Target, the DUF6314 domain-containing protein from Pseudooceanicola: MNLNDFEGIWALERQVSNAIGPDAVFAGHARFVQDEEGLILTEEGRMTIEGQVPMQGVRQYLWRQEGADIVVLFDDGRFFHRFHPDGTPEAGHDCAPDVYQVAYDFTAWPVWTARWQVVGPRKDYLMTSRYTRA

Starting nanobody binder, numbered sequentially: EVQLQESGGGLVQAGGSLRLSCAASGSVDSNNKTGWYRQAPGKQREVVAVIVFFFQHVYVDSVKGRFTISRDNAKNTVYLQMNSLKPEDTAVYYCNVDPPEEGSSKEWGKGTLVTVSS

Computed backbone of the complex, before any changes:
């Protein structure tokens, strides 16, 4: 696959399994829209943190094609991670003292998943996201 | 332990804007939850906007589309941009980071007062 295969609207379901705080769920949509240099990913939906009222959740990333790889940037353009969009690629992002590690799974395209493990002095959670065509 | 100082409150007419700042005494990059809360007179303190789990920005419905939370890690500062302010937004605004979840008390600062006149 390449960057353009992601374009459009995806239904998004997300779960956070938190070892040191409340669990959370998110349901909504991921929208990949062309910009001048690739795609803007906007995720929007309802997030429920255990013990709290549901709230509107939003986040945004920039996705860019570099050769055979996809490069993901934060919305301010800083580098986040990169991966090859095929099979079960893994990537990481070090934000010392925290470590972010992702495993993607593209083997059931157009259904795909991202599994983020986040570990640090004040963080210990697993975040699993499932994307399906809307 | 990170110490926090809120600023930027004041009196503003309805429809106006304010930008609140939360200066931290140390790094907030490792925070699991960072954000803004408010308490109006006679009401319980409520969440307004927080950054949680993997940079997810979440907002209470009453501020949807009007408020934006952001963080500048180089400055150890969290911001709340408040646009299209309404009299109902009048409250003392507090920031907090990594609050305990299992019924532990949160340490709250003095906050910053926002008064929105009609």

All structures and effects on binding are model predictions, not measurements.

## Trial 1

The binder received N to D at position 32 (CDR1) and F to L at position 55 (CDR2). N32 had grazed target R122 and K123, while F55 lay against target F74 and Y100. The variant showed essentially unchanged predicted binding and was not kept. D32 remained peripheral and L55 retained F74, suggesting that an aromatic ring was dispensable there.

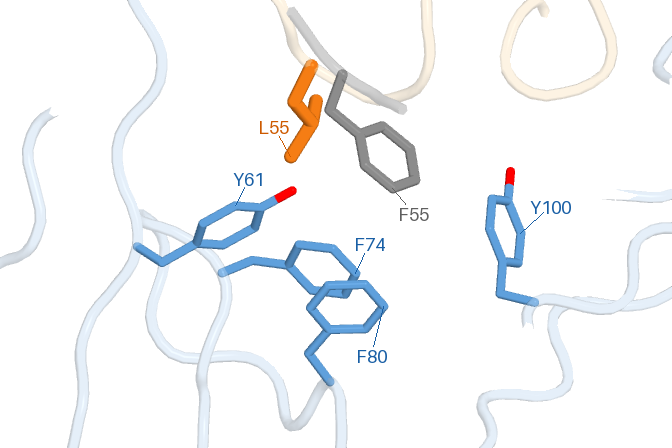
F to L at binder position 55 near target Y61, F74, F80 and Y100 (old side chain gray, new orange, target blue). Here and below, any dashes link polar atoms that lie close in one sampled model; the text counts only contacts that most of the models share.

## Trial 2

The substitution was F to R at position 54 (CDR2). F54 had contacted target R59, F80, Y100, W116 and M127, its backbone hydrogen-bonding to R59 and Y125. Predicted affinity rose, making this the current lead. R54 hydrogen-bonded to target H93 and rested against C95 and Y100. Arginine probably suited the site by combining a long packing surface with a polar tip.

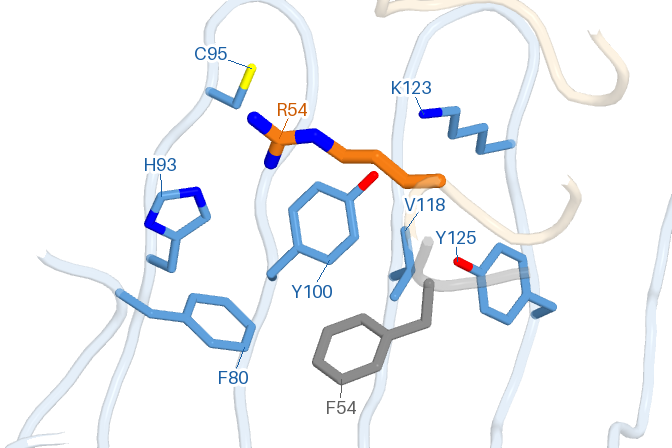
F to R at position 54, with target H93, C95 and Y100.

## Trial 3

F to W at position 55 accompanied Y to D at position 59 (CDR2). F55 had touched target F74, F80 and Y100, and Y59 had shared a backbone hydrogen bond with target Q56. The variant greatly underperformed the current lead in prediction. It could not be placed reliably, leaving added bulk and added charge as possible causes.

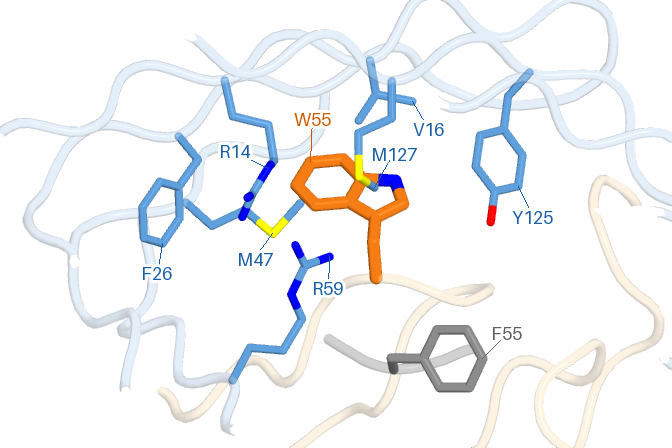
F to W at position 55, superposed on the earlier pose, with target R14, M47 and R59.

## Trial 4

Y to T at position 59 replaced the residue paired with the backbone of target Q56. The resulting binder was predicted to grip about as firmly as the current lead, which stayed. T59 preserved the hydrogen bond, which needs no particular side chain.

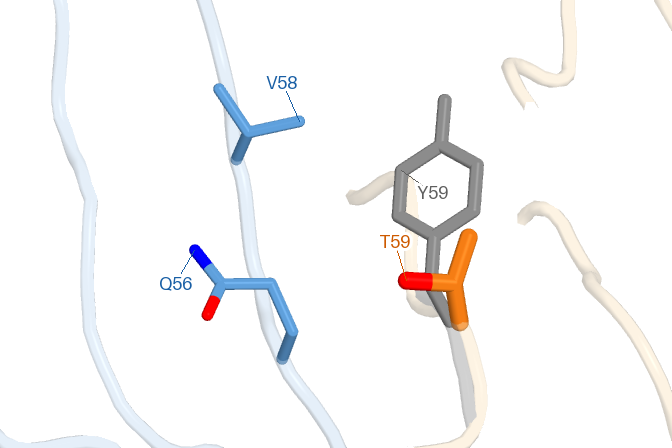
Y to T at position 59, with target Q56 and V58.

## Trial 5

F to S at position 53 (CDR2) was combined with F to W at position 55. F53 had covered target V16, A24, M47, Y125 and M127, and F55 had met target F74, F80 and Y100. The variant showed far poorer predicted binding. Its pose was uncertain; serine plausibly left the hydrophobic patch uncovered, but tryptophan may also have contributed.

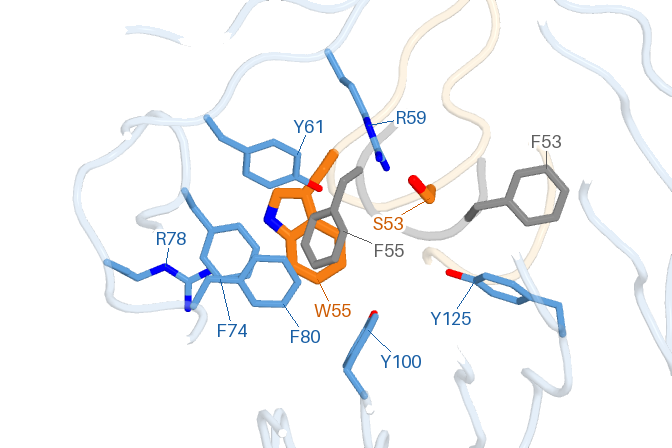
F to S at position 53 and F to W at position 55, with target F74, Y100 and Y125.

## Trial 6

S to V at position 30 (CDR1) altered a residue that skimmed target P97, D98, R122 and K123. Computed affinity fell. V30 found no stable partner, and binder N32 switched its hydrogen bond from the backbone of target R122 to K123. Binder D29 and R54 approached like charges on target D98 and R78. The branched side chain may have shifted the loop unfavorably.

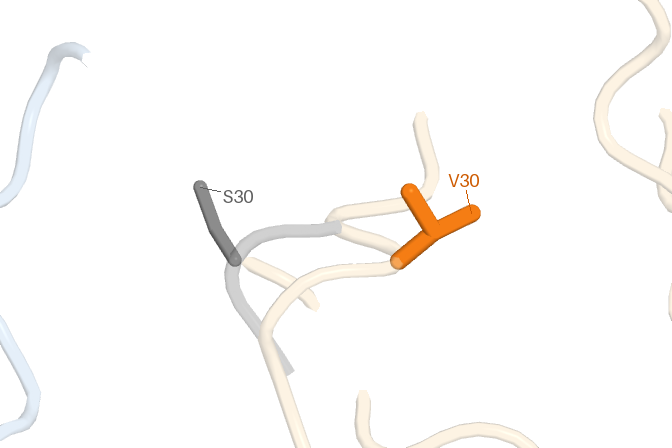
S to V at position 30, with the old binder superposed on the new pose.

## Trial 7

S to G at position 30 came with F to G at position 53. S30 had sat near target R122 and K123, and F53 on the hydrophobic patch around target V16. The variant was predicted to fall far short of the current lead. No dependable pose emerged. Lost packing at position 53 was a likely cause, though glycines could also have loosened both loops.

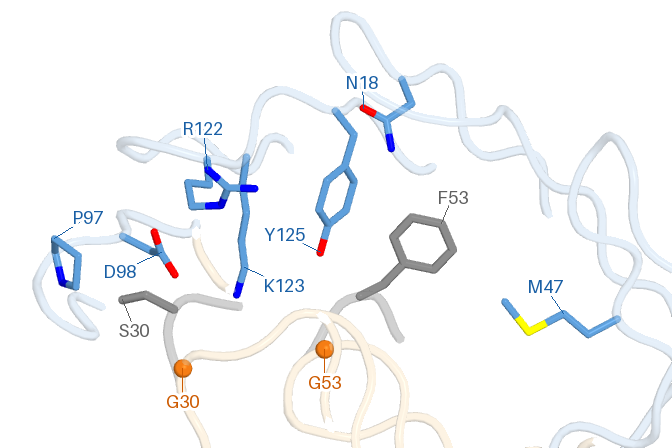
S to G at position 30 and F to G at position 53, with target M47, R122, K123 and Y125.

## Trial 8

F to L at position 53 and F to Q at position 55 replaced the rings facing target V16 and F74, respectively. The modelled grip was about as firm as before, and neither was adopted. L53 kept target V16 and Y125, while Q55 lay along target R59, Y61 and F74. Leucine apparently supplied enough hydrophobic surface, and position 55 accepted a polar residue.

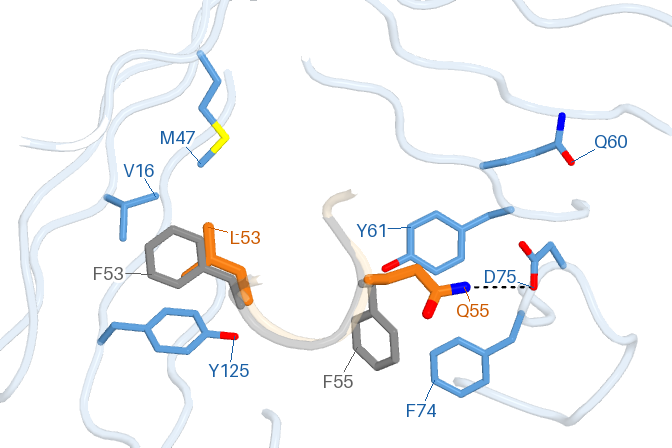
F to L at position 53 and F to Q at position 55, with target V16, Y61, F74 and Y125.

## Trial 9

N to D at position 32 was paired with Y to S at position 59. N32 had hydrogen-bonded to the backbone of target R122, and Y59 to that of target Q56. The variant showed better predicted binding and became the current lead. S59 kept its backbone bond. D32 formed a salt bridge with target R122, and binder D29 gained bridges to R122 and K123. Charge pairing probably helped, although D32 had formed no such bridge in trial 1, before R54 was present.

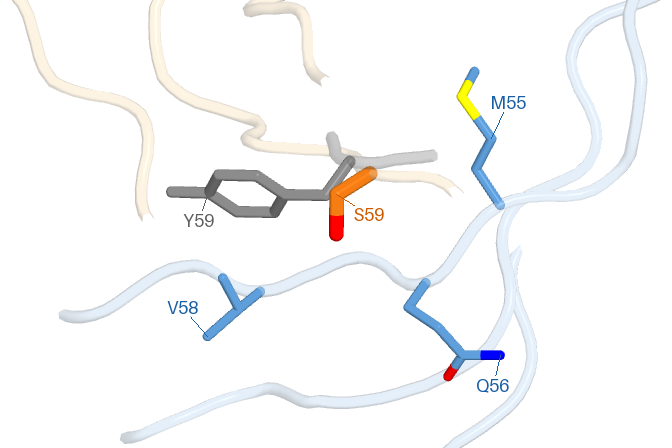
Y to S at position 59, with target M55, Q56 and V58.

## Trial 10

The substitutions were D to E at position 32, which had bridged to target R122, and F to W at position 55, which had touched target F74. Predicted affinity dropped. W55 contacted target R59 and F74, but E32 turned to target N18, and the salt bridges of binder D29 also vanished. The longer acid may have fitted poorly, though tryptophan's effect was not separated.

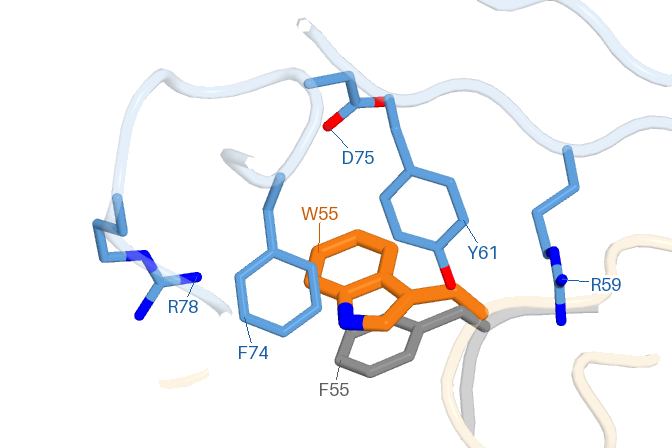
F to W at position 55, with target R59, Y61 and F74.

## Trial 11

F to M at position 53 accompanied V to Y at position 58 (CDR2). F53 had covered the patch around target V16, and V58 had nestled against target M47 and M55. The variant greatly underperformed the current lead in prediction. Its placement was unresolved. Since leucine had been tolerated at position 53, crowding by tyrosine seemed the likelier cause.

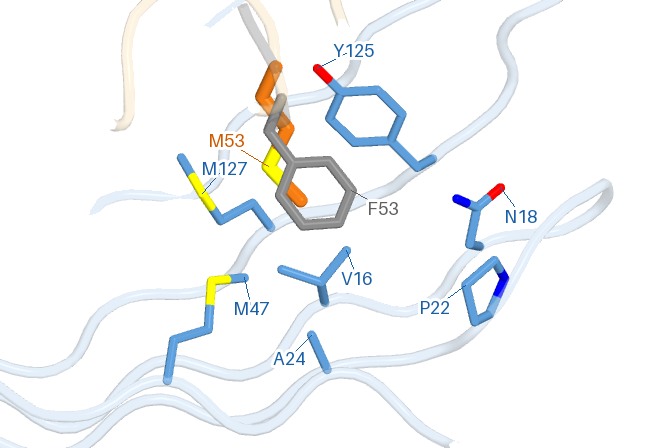
F to M at position 53, with target V16, A24, M47 and Y125.

## Trial 12

S to Y at position 59 restored the original residue opposite target Q56. The binder was expected to grip about as firmly as the current lead, which was retained. Y59 kept the backbone bond and added contact with target V58. This indifference pointed to D32 as the main source of the gain in trial 9.

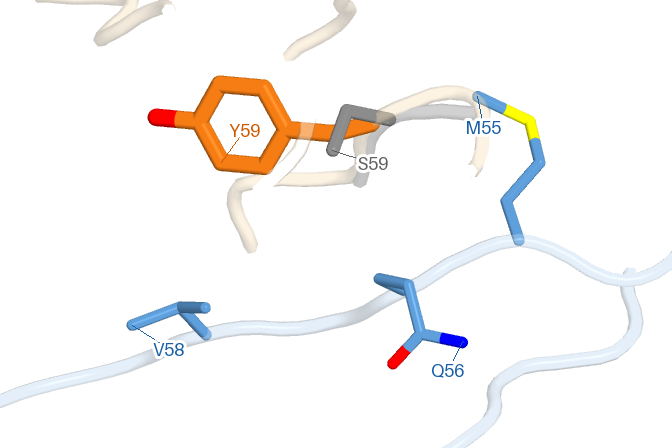
S to Y at position 59, with target M55, Q56 and V58.

## Trial 13

V to G at position 58 was combined with S to E at position 59. V58 had rested on target M47 and M55, and S59 had paired with target Q56. Predicted binding was much poorer. E59 maintained the backbone bond, but G58 only brushed the methionines, and binder V47 and F53 lost target M55 and M47, respectively. Weakened hydrophobic packing was a plausible cause, possibly compounded by the new charge.

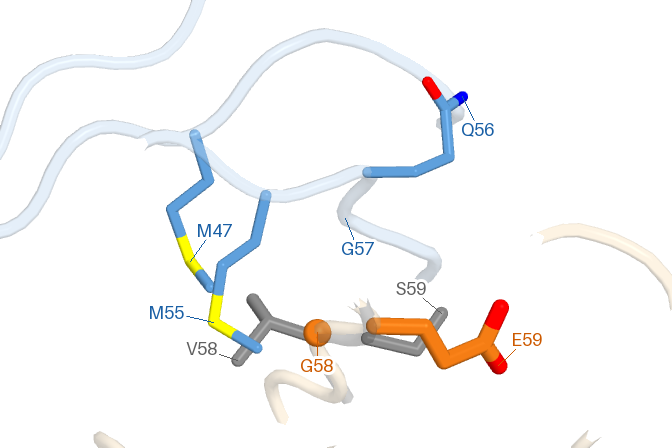
V to G at position 58 and S to E at position 59, with target M47, M55 and Q56.

## Trial 14

K to R at position 33 (CDR1) came with S to K at position 59. These residues had hydrogen-bonded to target Q52 and Q56, respectively. Computed affinity fell sharply. Without a trustworthy pose, contacts could not explain the loss.

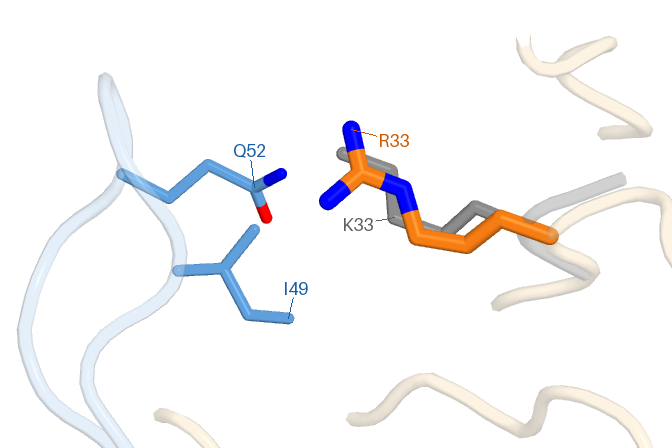
K to R at position 33, superposed on the earlier pose, with target I49 and Q52.

## Trial 15

P to Y at position 99 (CDR3) enlarged a residue that had only grazed target R122. The variant was predicted to underperform the current lead. Y99 leaned on R122, while binder D29 lost its salt bridges to target R122 and K123. The ring apparently displaced more valuable interactions.

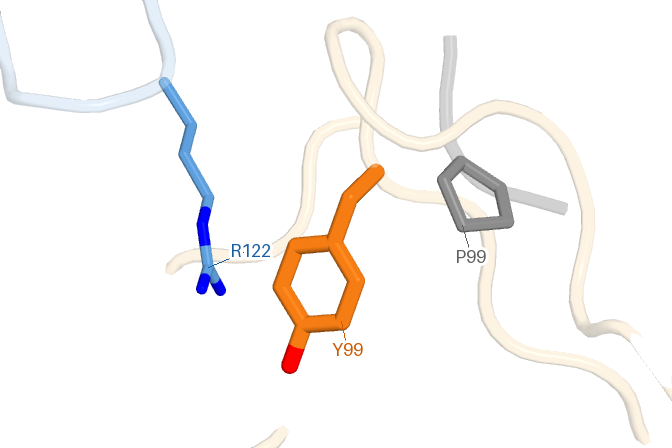
P to Y at position 99, with target R122.

## Trial 16

P to F at position 100 (CDR3) replaced a residue resting on target I20. The modelled grip was less firm than that of the current lead. F100 contacted target P22 instead. Losing I20, or proline's restraint on the loop, may have been responsible.

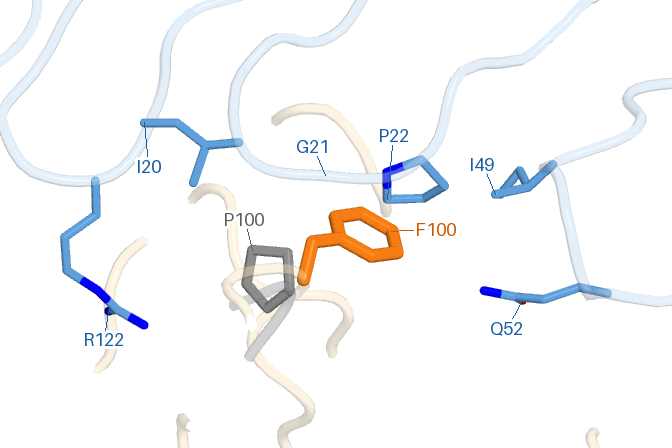
P to F at position 100, with target I20, G21 and P22.

## Trial 17

F to N at position 55 accompanied H to K at position 57 (CDR2). F55 had touched target F74, and H57 had shared a backbone hydrogen bond with target V58. The variant showed better predicted binding and became the current lead. K57 kept that bond, N55 lay against target R59 and hydrogen-bonded to Y61, and binder R54 exchanged target C95 for F74. The new hydrogen bond may have helped, but neither substitution was tested alone.

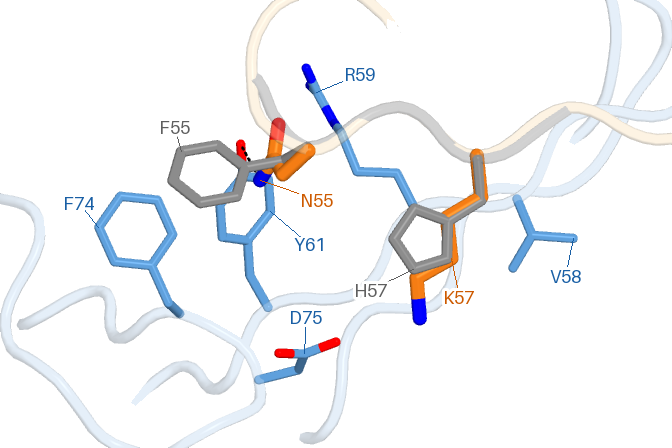
F to N at position 55 and H to K at position 57, with target V58, R59, Y61 and F74.

## Design preferences

The best design, from trial 17, carried D32, R54, N55, K57 and S59 and was predicted, with a confidently modelled interface, to bind far better than the start.

Its sequence: EVQLQESGGGLVQAGGSLRLSCAASGSVDSNDKTGWYRQAPGKQREVVAVIVFRNQKVSVDSVKGRFTISRDNAKNTVYLQMNSLKPEDTAVYYCNVDPPEEGSSKEWGKGTLVTVSS

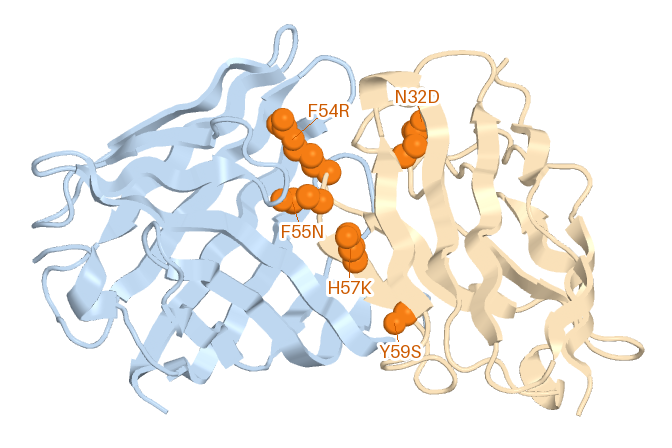
The final complex, with target pale blue, binder pale orange and substituted side chains as orange spheres.

The predictions favored an interface centered on CDR2. Binder position 53 suited a large hydrophobe, phenylalanine or leucine, against target V16 and Y125, and position 58 suited valine against target M47 and M55. Arginine was preferred at 54, reaching target H93, and asparagine fitted at 55, beside target Y61. Positions 57 and 59 paired with the target backbone, and serine, threonine and tyrosine all served at 59. In CDR1, aspartates at 29 and 32 complemented target R122 and K123.

The predictions disfavored valine at binder position 30 and aromatic replacements for prolines 99 and 100. Tryptophan at 55, serine or glycine at 53, glycine or tyrosine at 58, and charge at 59 also occurred only in poorer variants, but always alongside another substitution, so their individual costs remained uncertain.